# Changing a nanobody against phosphoribosyl-ATP pyrophosphohydrolase

Our target is a bacterial phosphoribosyl-ATP pyrophosphohydrolase.

Here is its sequence: MSRSLSEISELVARVSDIYAERNDIARDDDWYILKLQEELGELTAEHLKASGRGRLKGATQSIVQQAKEDEAADVLAMLLLFARQNGIDLDAALERKWFSHLPG

And here is the nanobody we start from: EVQLVESGGGLVQPGRSLTLSCAASGFTSSDDIDGWYRQAPGKQRELVAAIGKFNTLYADSVKGRFTISRDNAKNSIYLQMNSLRPEDTALYYCARFDEISRFDPLKVWGQGTQVTVSS

Modelled complex:
């Protein structure tokens, strides 16, 4: 069963809270947007590695694919944390900006 | 434990240039995100420029005049400030977002260096 965006956001926030408590981290208003930019850079780098690699090593291609998937998850998690920190309702924003263009 | 020490501040006339340096001690990673912040009297601290492995970012008020850079081999972060204006007068802080936590890093601050721009 798939989770809603709200459910995913809550789970990501719980993980973030656990790490912040364990490491005595004071959250900073600038962190989420700065980290989001860097995570997109990581995802871009992994995507370009896959494009530049030969097809001779299936295990290497599998490792690169998993790394790309992990970075995509990191990008999503940082975006969700950014939205939460800034009071952004992503469901409402998507409805207004994107889903309003759907037929019917 | 990482420590950050800023230097290079001073009193300069409008239109002149300064280079701020930030020496980091302790372990450093190219995955760290480093920034320069400033705080003018009576104002809140604001981000001036940030640099990571893939990106740089500047406040609108300094774009085209300030350049952030870093030298990982020397464990140093720099802010080149050209065409300085009286409005740039502030206490400038170096900051590092350590990547210890994937989601919420420990932010480290330097003690600050004063830049004063006046006739």
């Amino acid at each position: 069963m798939s989770r809603s965006l709200s459910e995913i956001s809550e789970l990501v926030a719980r993980v973030s809270d656990i790490y912040a408590e364990r490491n005595d981290i004071a959250r900073d208003d600038d962190w989420y947007i700065l980290k989001l930019q860097e995570e997109l850079g990581e995802l871009t780098a992994e995507h370009l590695k896959a494009s530049g690699r030969g097809r001779l090593k299936g295990a290497t291609q599998s490792i690169v694919q998993q790394a790309k998937e992990d970075e995509a998850a990191d990008v999503l998690a940082m975006l969700l944390l950014f939205a939460r920190q800034n009071g952004i309702d992503l469901d409402a924003a998507l409805e207004r900006k994107w889903f309003s263009h759907l037929p019917g | 434990e990482v420590q950050l020490v800023e230097s290079g501040g001073g009193l300069v006339q409008p239109g002149r240039s300064l280079t701020l340096s930030c020496a980091a001690s302790g372990f450093t990673s190219s995955d760290d995100i480093d920034g320069w912040y400033r705080q003018a009297p009576g104002k809140q601290r604001e981000l001036v420029a940030a640099i990571g492995k893939f990106n740089t970012l500047y406040a609108d008020s300094v774009k085209g005049r300030f350049t952030i850079s870093r030298d990982n081999a020397k464990n140093s972060i720099y802010l080149q400030m050209n065409s300085l204006r009286p409005e740039d007068t502030a206490l400038y802080y170096c900051a590092r977002f350590d990547e210890i936590s994937r989601f919420d890093p420990l932010k480290v601050w330097g003690q600050g260096t004063q830049v004063t721009v006046s006739s």

Every structure and outcome you will meet is a model's prediction, untested in the laboratory.

## Asparagine 55 to aspartate

We begin in the binder's CDR2, numbering straight along each chain, and change asparagine 55 to aspartate. Asn55 hydrogen-bonds to the target's Glu38 and to the backbone of its Gln37.

The mutant underperforms in silico, so the starting design remains our best so far, the incumbent. No reliable bound structure emerges. A plausible reason is that aspartate gives up the amide's hydrogen-bond donor and brings a negative charge next to Glu38.

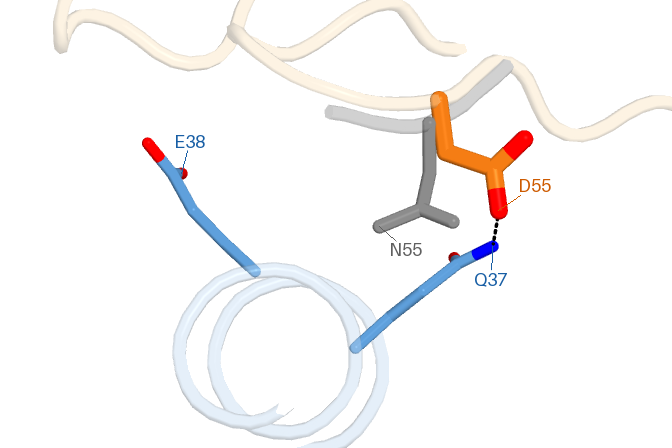
Asparagine 55 to aspartate, with the old side chain in gray, the new one in orange and the target's Gln37 and Glu38 in blue. Only one of the repeated predictions is pictured each time, with dashes for its possible hydrogen bonds; the text counts only contacts that most of the models share.

## Phenylalanine 54 and asparagine 55 to arginine

Now we change phenylalanine 54 to arginine and asparagine 55 to arginine. Phe54 lies against the target's Glu38, Gly41 and Glu42, and like Asn55 it hydrogen-bonds to Glu38 through its backbone.

Computed binding goes down, and the mutant cannot be placed with confidence. Positive charge near these glutamates apparently does not make up for losing the ring and the amide.

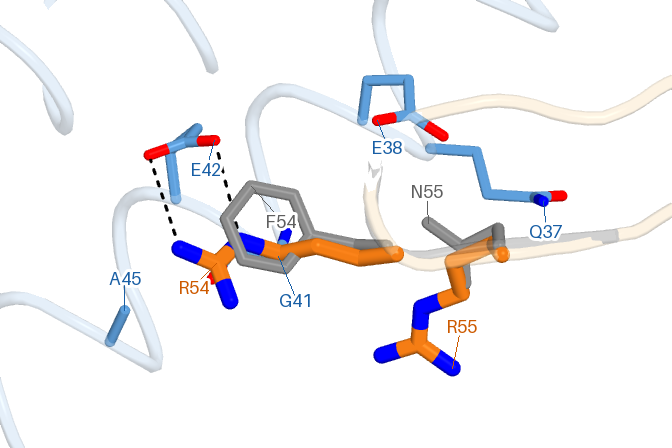
Phenylalanine 54 and asparagine 55 to arginine, beside the target's Gln37, Glu38 and Glu42.

## Glycine 52 to histidine, phenylalanine 54 to methionine

Next come glycine 52 to histidine and phenylalanine 54 to methionine. Gly52 only grazes the target's Glu38, on the helix where the Phe54 ring rests.

This pair underperforms the incumbent in silico. We have no trustworthy structure to inspect, but histidine may crowd a tight spot, and flexible methionine may cover the helix less well than a flat ring.

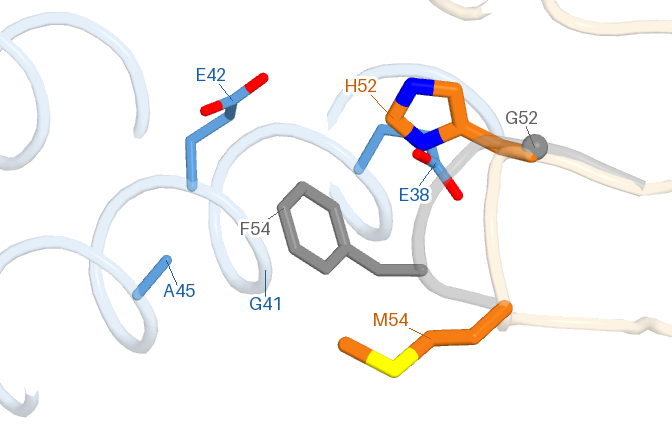
Glycine 52 to histidine and phenylalanine 54 to methionine, laid onto the incumbent's pose near the target's Glu38, Gly41 and Glu42.

## Arginine 102 to glutamine, aspartate 104 to tryptophan

Let's move to CDR3, changing arginine 102 to glutamine and aspartate 104 to tryptophan. Arg102 forms a salt bridge with the target's Asp74. Asp104 pairs with the target's Arg27, hydrogen-bonds to Ser16 and Tyr32, and touches Ala20 and Ile25.

Computed binding hardly moves, and we keep the incumbent. Those salt bridges vanish, but Trp104 spreads over the target's Ser16, Tyr19, Ala20, Ile25, Arg27 and Tyr32, and hydrogen-bonds to the Ser16 backbone. The added packing may offset the lost polar contacts.

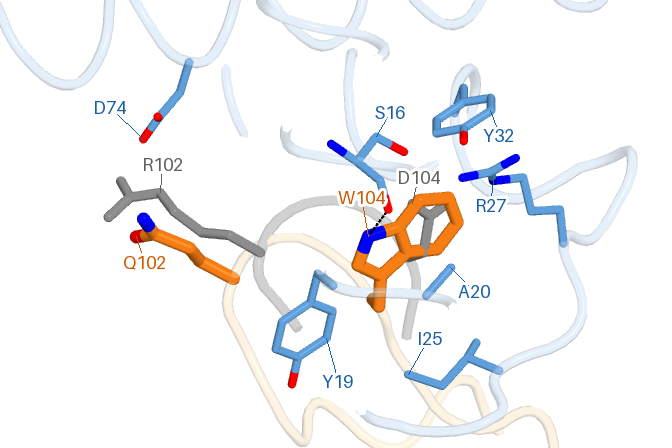
Arginine 102 to glutamine and aspartate 104 to tryptophan, with the target's Ser16, Tyr19, Arg27 and Asp74.

## Phenylalanine 97 to tryptophan

Here is a single change in CDR3, phenylalanine 97 to tryptophan. Phe97 sits against the target's Asp28, Trp31 and Leu34, where a loop meets a helix.

The mutant outperforms in silico and becomes the incumbent. Trp97 keeps those neighbours and adds a hydrogen bond to Asp28. That is the likely gain: an indole offers aromatic surface together with an NH donor, which phenylalanine lacks.

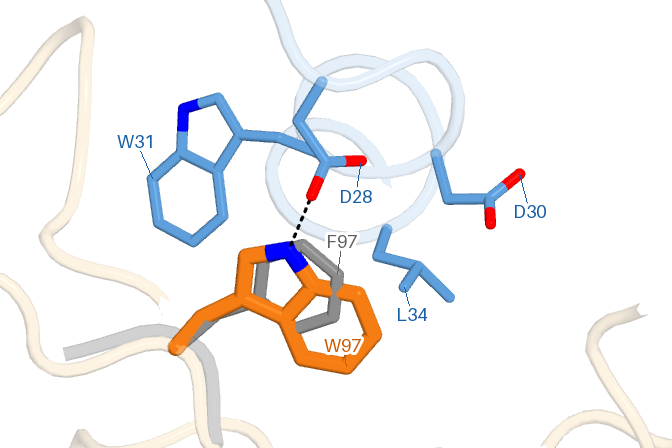
Phenylalanine 97 to tryptophan, among the target's Asp28, Asp30, Trp31 and Leu34.

## Phenylalanine 54 to tyrosine, proline 105 to alanine

With Trp97 in place, we change phenylalanine 54 to tyrosine and proline 105 to alanine. Phe54 now covers the target's Glu38, Gly41, Glu42 and Ala45, while Pro105 in CDR3 leans on the target's Trp31.

Computed binding goes up, and we carry both changes forward. Tyr54 stays on the helix and hydrogen-bonds to Glu42, and Ala105 still meets Trp31. The binder's Ile100 gains contact with the target's Asn23 and Ile25, although its Lys53 loses a salt bridge to Glu42. The hydroxyl may help, or removing proline may let CDR3 settle differently; we cannot separate the two.

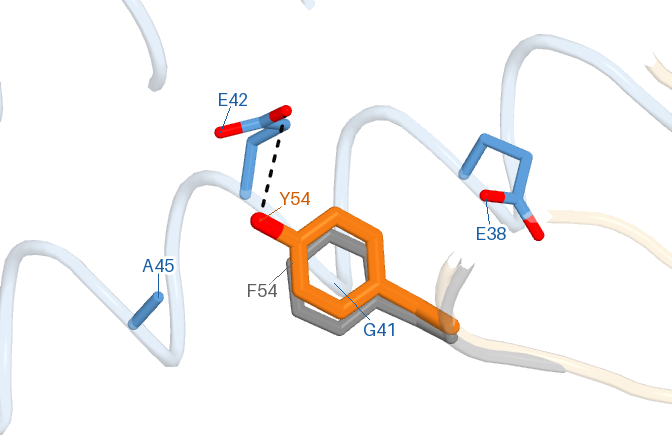
Phenylalanine 54 to tyrosine, against the target's Glu38, Gly41, Glu42 and Ala45.

## Glycine 52 to tyrosine, alanine 105 to valine

What about glycine 52 to tyrosine with alanine 105 to valine? Gly52 is just within reach of the target's Glu38, and Ala105 rests on the target's Trp31.

Computed binding falls sharply, leaving no dependable picture of the complex. Both changes add bulk, so crowding is a reasonable guess at either site.

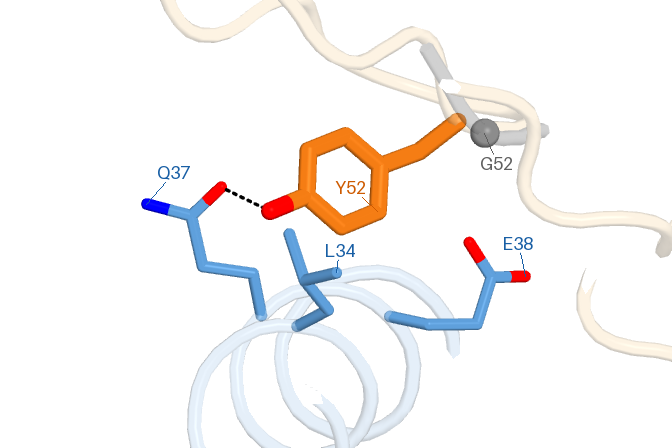
Glycine 52 to tyrosine, near the target's Leu34, Gln37 and Glu38.

## Phenylalanine 103 to tryptophan, aspartate 104 to serine

In CDR3 we change phenylalanine 103 to tryptophan and aspartate 104 to serine. Phe103 nestles among the target's Val15, Ser16, Ala77, Met78 and Leu81. Asp104 touches the target's Ile25 and pairs with Arg27.

The mutant draws level in silico, so the incumbent stays. Trp103 contacts the target's Val15, Ser16, Tyr19 and Met78, while Ser104 makes only glancing contact. One aromatic seems able to stand in for another, and the salt bridge looks dispensable.

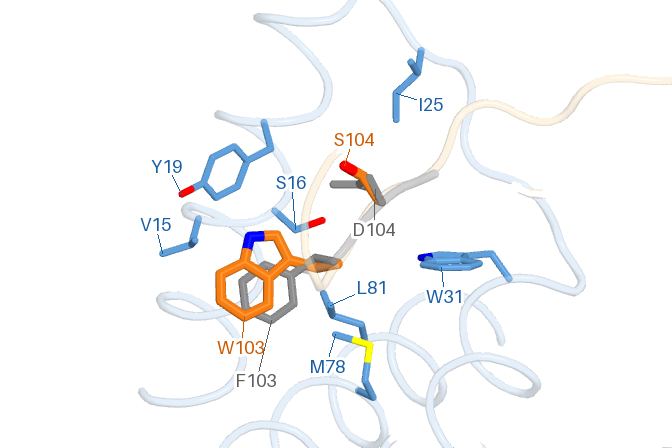
Phenylalanine 103 to tryptophan and aspartate 104 to serine, with the target's Val15, Tyr19, Ile25 and Met78.

## Leucine 57 to phenylalanine, aspartate 104 to serine

This time aspartate 104 to serine accompanies leucine 57 to phenylalanine. Leu57, in CDR2, touches the target's Leu34, and Asp104 still meets the target's Ile25 and Arg27.

Computed binding is essentially unchanged, and neither change is kept. Phe57 only brushes the target's Leu34 and Gln37, while Ser104 retains contact with Ile25. Again, the pairing with Arg27 appears to be worth little.

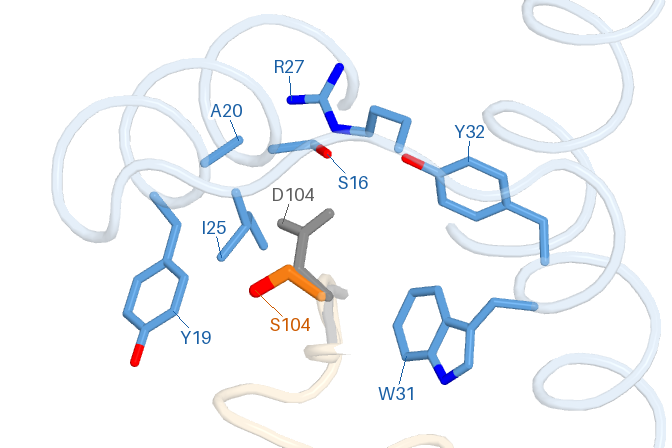
Aspartate 104 to serine, near the target's Tyr19, Ile25 and Arg27.

## Serine 101 to lysine, aspartate 104 to valine

Now take serine 101 to lysine and aspartate 104 to valine. Ser101 lies against the target's Tyr19, while Asp104 touches the target's Ile25 and bridges to Arg27.

This mutant outperforms the incumbent in silico and replaces it. Lys101 stays on Tyr19, and Val104 fits against the target's Ser16, Tyr19, Ala20 and Ile25, while the binder's Phe103 loosens its hold. This largely nonpolar patch plausibly suits valine better than a carboxylate, though lysine may share the credit.

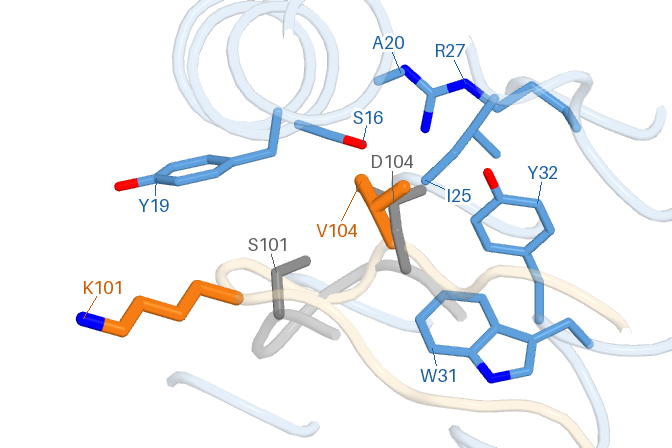
Serine 101 to lysine and aspartate 104 to valine, with the target's Ser16, Tyr19, Ala20 and Ile25.

## Isoleucine 33 to valine, valine 104 to alanine

From there we change isoleucine 33 to valine and valine 104 to alanine. Ile33, in CDR1, contacts the target's Leu34, Lys35 and Glu38, and Val104 occupies the patch we just met.

The mutant underperforms by a wide margin in silico. Val33 reaches only Leu34, and Ala104 only the target's Tyr19 and Ala20. Shortening both side chains probably leaves the interface underpacked. The binder's Glu99 also ends up near the target's Glu39, which may add repulsion.

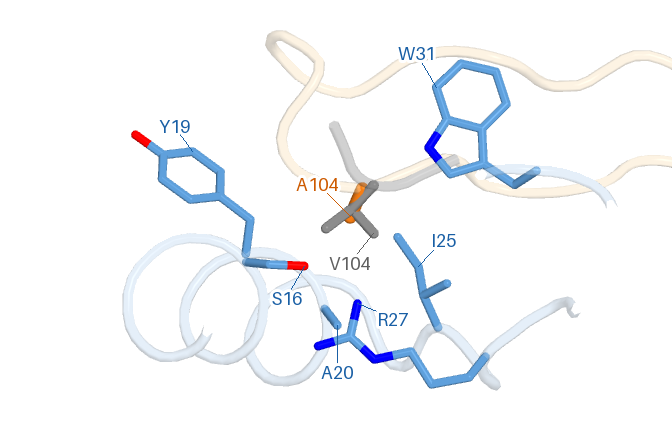
Valine 104 to alanine, beside the target's Ser16, Tyr19, Ala20 and Ile25.

## Lysine 101 to serine, valine 104 to glycine

Consider lysine 101 to serine with valine 104 to glycine. Both old residues touch the target's Tyr19, and Val104 also meets Ser16, Ala20 and Ile25.

Computed binding drops. Ser101 scarcely reaches Tyr19, and Gly104 only skims the target's Ile25 and Trp31. Glycine has no side chain to fill the patch and may loosen the loop, but the effects of the two positions remain entangled.

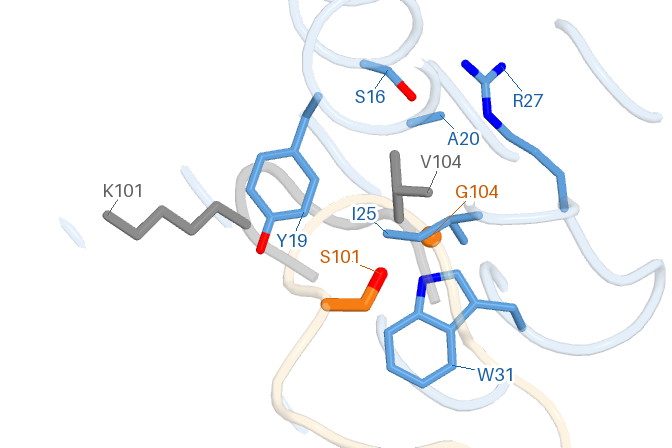
Lysine 101 to serine and valine 104 to glycine, near the target's Tyr19, Ile25 and Trp31.

## Tryptophan 97 to glutamate, arginine 102 to isoleucine

Our next mutant combines tryptophan 97 to glutamate with arginine 102 to isoleucine. Trp97 hydrogen-bonds to the target's Asp28 and lies against Trp31 and Leu34. Arg102 by now has no consistent partner.

We see a large fall in computed binding, and no convincing bound arrangement. Suspicion rests mainly on Glu97, which removes the aromatic surface and would put a negative charge by Asp28, although that change is not tested alone.

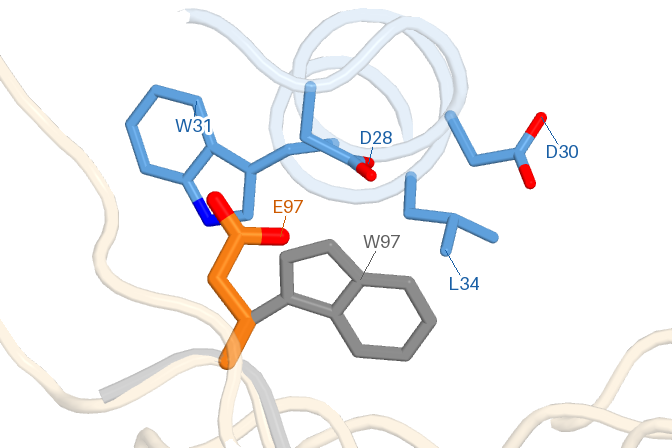
Tryptophan 97 to glutamate, laid onto the incumbent's pose beside the target's Asp28, Trp31 and Leu34.

## Alanine 50 to leucine, tyrosine 54 to asparagine

Back in CDR2, we change alanine 50 to leucine and tyrosine 54 to asparagine. Ala50 touches the target's Leu34. Tyr54 lies along the target helix from Glu38 to Ala45, hydrogen-bonding to Glu38 and Glu42.

In silico this mutant underperforms heavily, and its position on the target is uncertain. Leucine may be too large for the space, asparagine too small to replace the ring, or both.

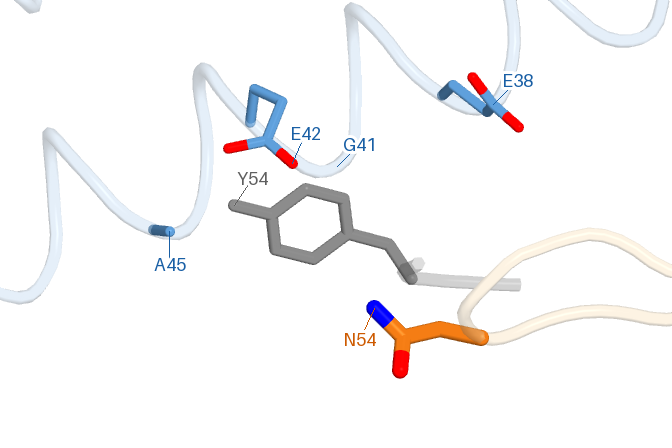
Tyrosine 54 to asparagine, with the target's Glu38, Gly41, Glu42 and Ala45.

## Glycine 52 to asparagine

Here we change only glycine 52 to asparagine. Recall that Gly52 makes just a passing contact with the target's Glu38.

Computed binding goes down. Asn52 gains a hydrogen bond to the backbone of the target's Leu34, and the binder's Lys53 pairs with the target's Glu42. But the backbones of Lys53 and Tyr54 let go of Glu38. A side chain here probably displaces the loop, which would also fit the histidine and tyrosine mutants.

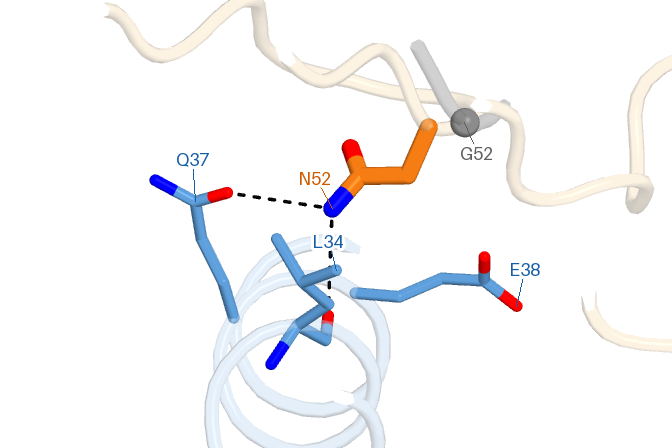
Glycine 52 to asparagine, next to the target's Leu34, Gln37 and Glu38.

## Isoleucine 33 to tyrosine

In CDR1, we change isoleucine 33 to tyrosine. Ile33 rests against the target's Leu34, Lys35 and Glu38.

The mutant underperforms in silico. Tyr33 touches Leu34 and hydrogen-bonds to its backbone, but gives up Lys35 and Glu38. Despite new contacts elsewhere, the binder's Lys53 and Tyr54 again lose their backbone bonds to Glu38, suggesting that the larger ring shifts CDR2 on the helix.

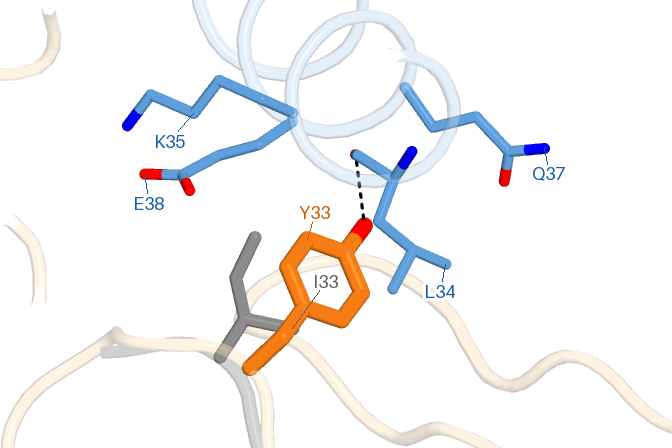
Isoleucine 33 to tyrosine, facing the target's Leu34, Lys35, Gln37 and Glu38.

## Phenylalanine 103 to leucine, leucine 106 to arginine

Turning to CDR3, we change phenylalanine 103 to leucine and leucine 106 to arginine. In the incumbent, Phe103 only brushes the target's Ser16, Trp31 and Leu81, and Leu106 just reaches the target's Ile25.

Computed binding holds about steady, and the incumbent stays. Leu103 meets the target's Tyr19, while Arg106 lies on Ile25 and hydrogen-bonds to the backbone of the target's Asn23. The binder's Tyr54 slips off the target's Ala45, but the contacts do not clearly explain the tie.

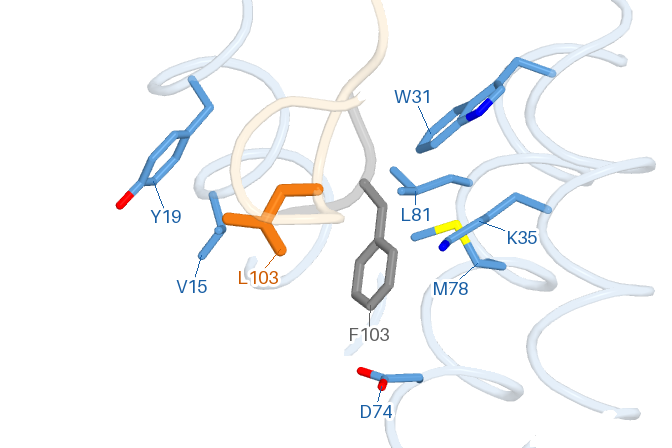
Phenylalanine 103 to leucine, among the target's Val15, Tyr19, Trp31 and Leu81.

## What this target wants from a binder

Our best design overall carries tyrosine 54, tryptophan 97, lysine 101, valine 104 and alanine 105. It far outperforms the start in silico, with moderate confidence in its predicted interface.

Here is its sequence: EVQLVESGGGLVQPGRSLTLSCAASGFTSSDDIDGWYRQAPGKQRELVAAIGKYNTLYADSVKGRFTISRDNAKNSIYLQMNSLRPEDTALYYCARWDEIKRFVALKVWGQGTQVTVSS

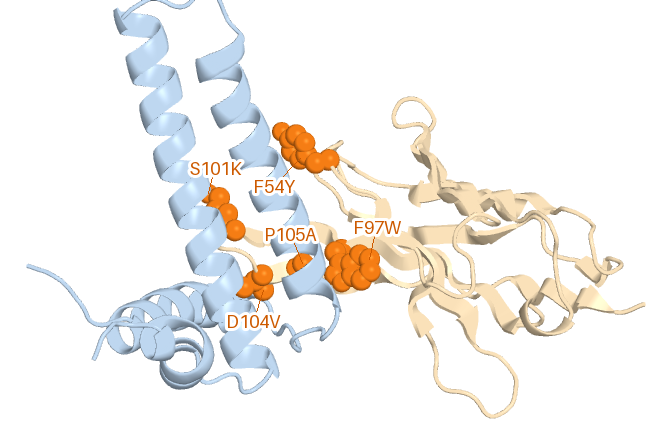
The whole final complex, with the target pale blue, the binder pale orange and side chains that differ from the start as orange spheres.

So what should you take away? Along the target helix from Leu34 to Ala45, the predictions favor a CDR2 whose backbone hydrogen-bonds to Glu38. That goes with glycine at binder position 52, an aromatic ring at 54, a neutral amide at 55 and a medium-sized hydrophobe, isoleucine, at 33 in CDR1.

Around the target's Asp28, Trp31 and Leu34, they favor an aromatic hydrogen-bond donor at binder position 97, our only gain traced to a single change. On the target's Tyr19, Ala20 and Ile25, they favor valine at binder position 104, at least alongside Lys101. Binder positions 102 and 103 appear more forgiving.

The predictions argue against acidic residues at binder positions 55 and 97, and against any side chain at 52. Less certainly, because those changes come in pairs, they discourage added bulk at 50 and 105 and trimming at 33 and 104. They also warn us against gaining a new hydrogen bond at the cost of the backbone's hold on the target's Glu38.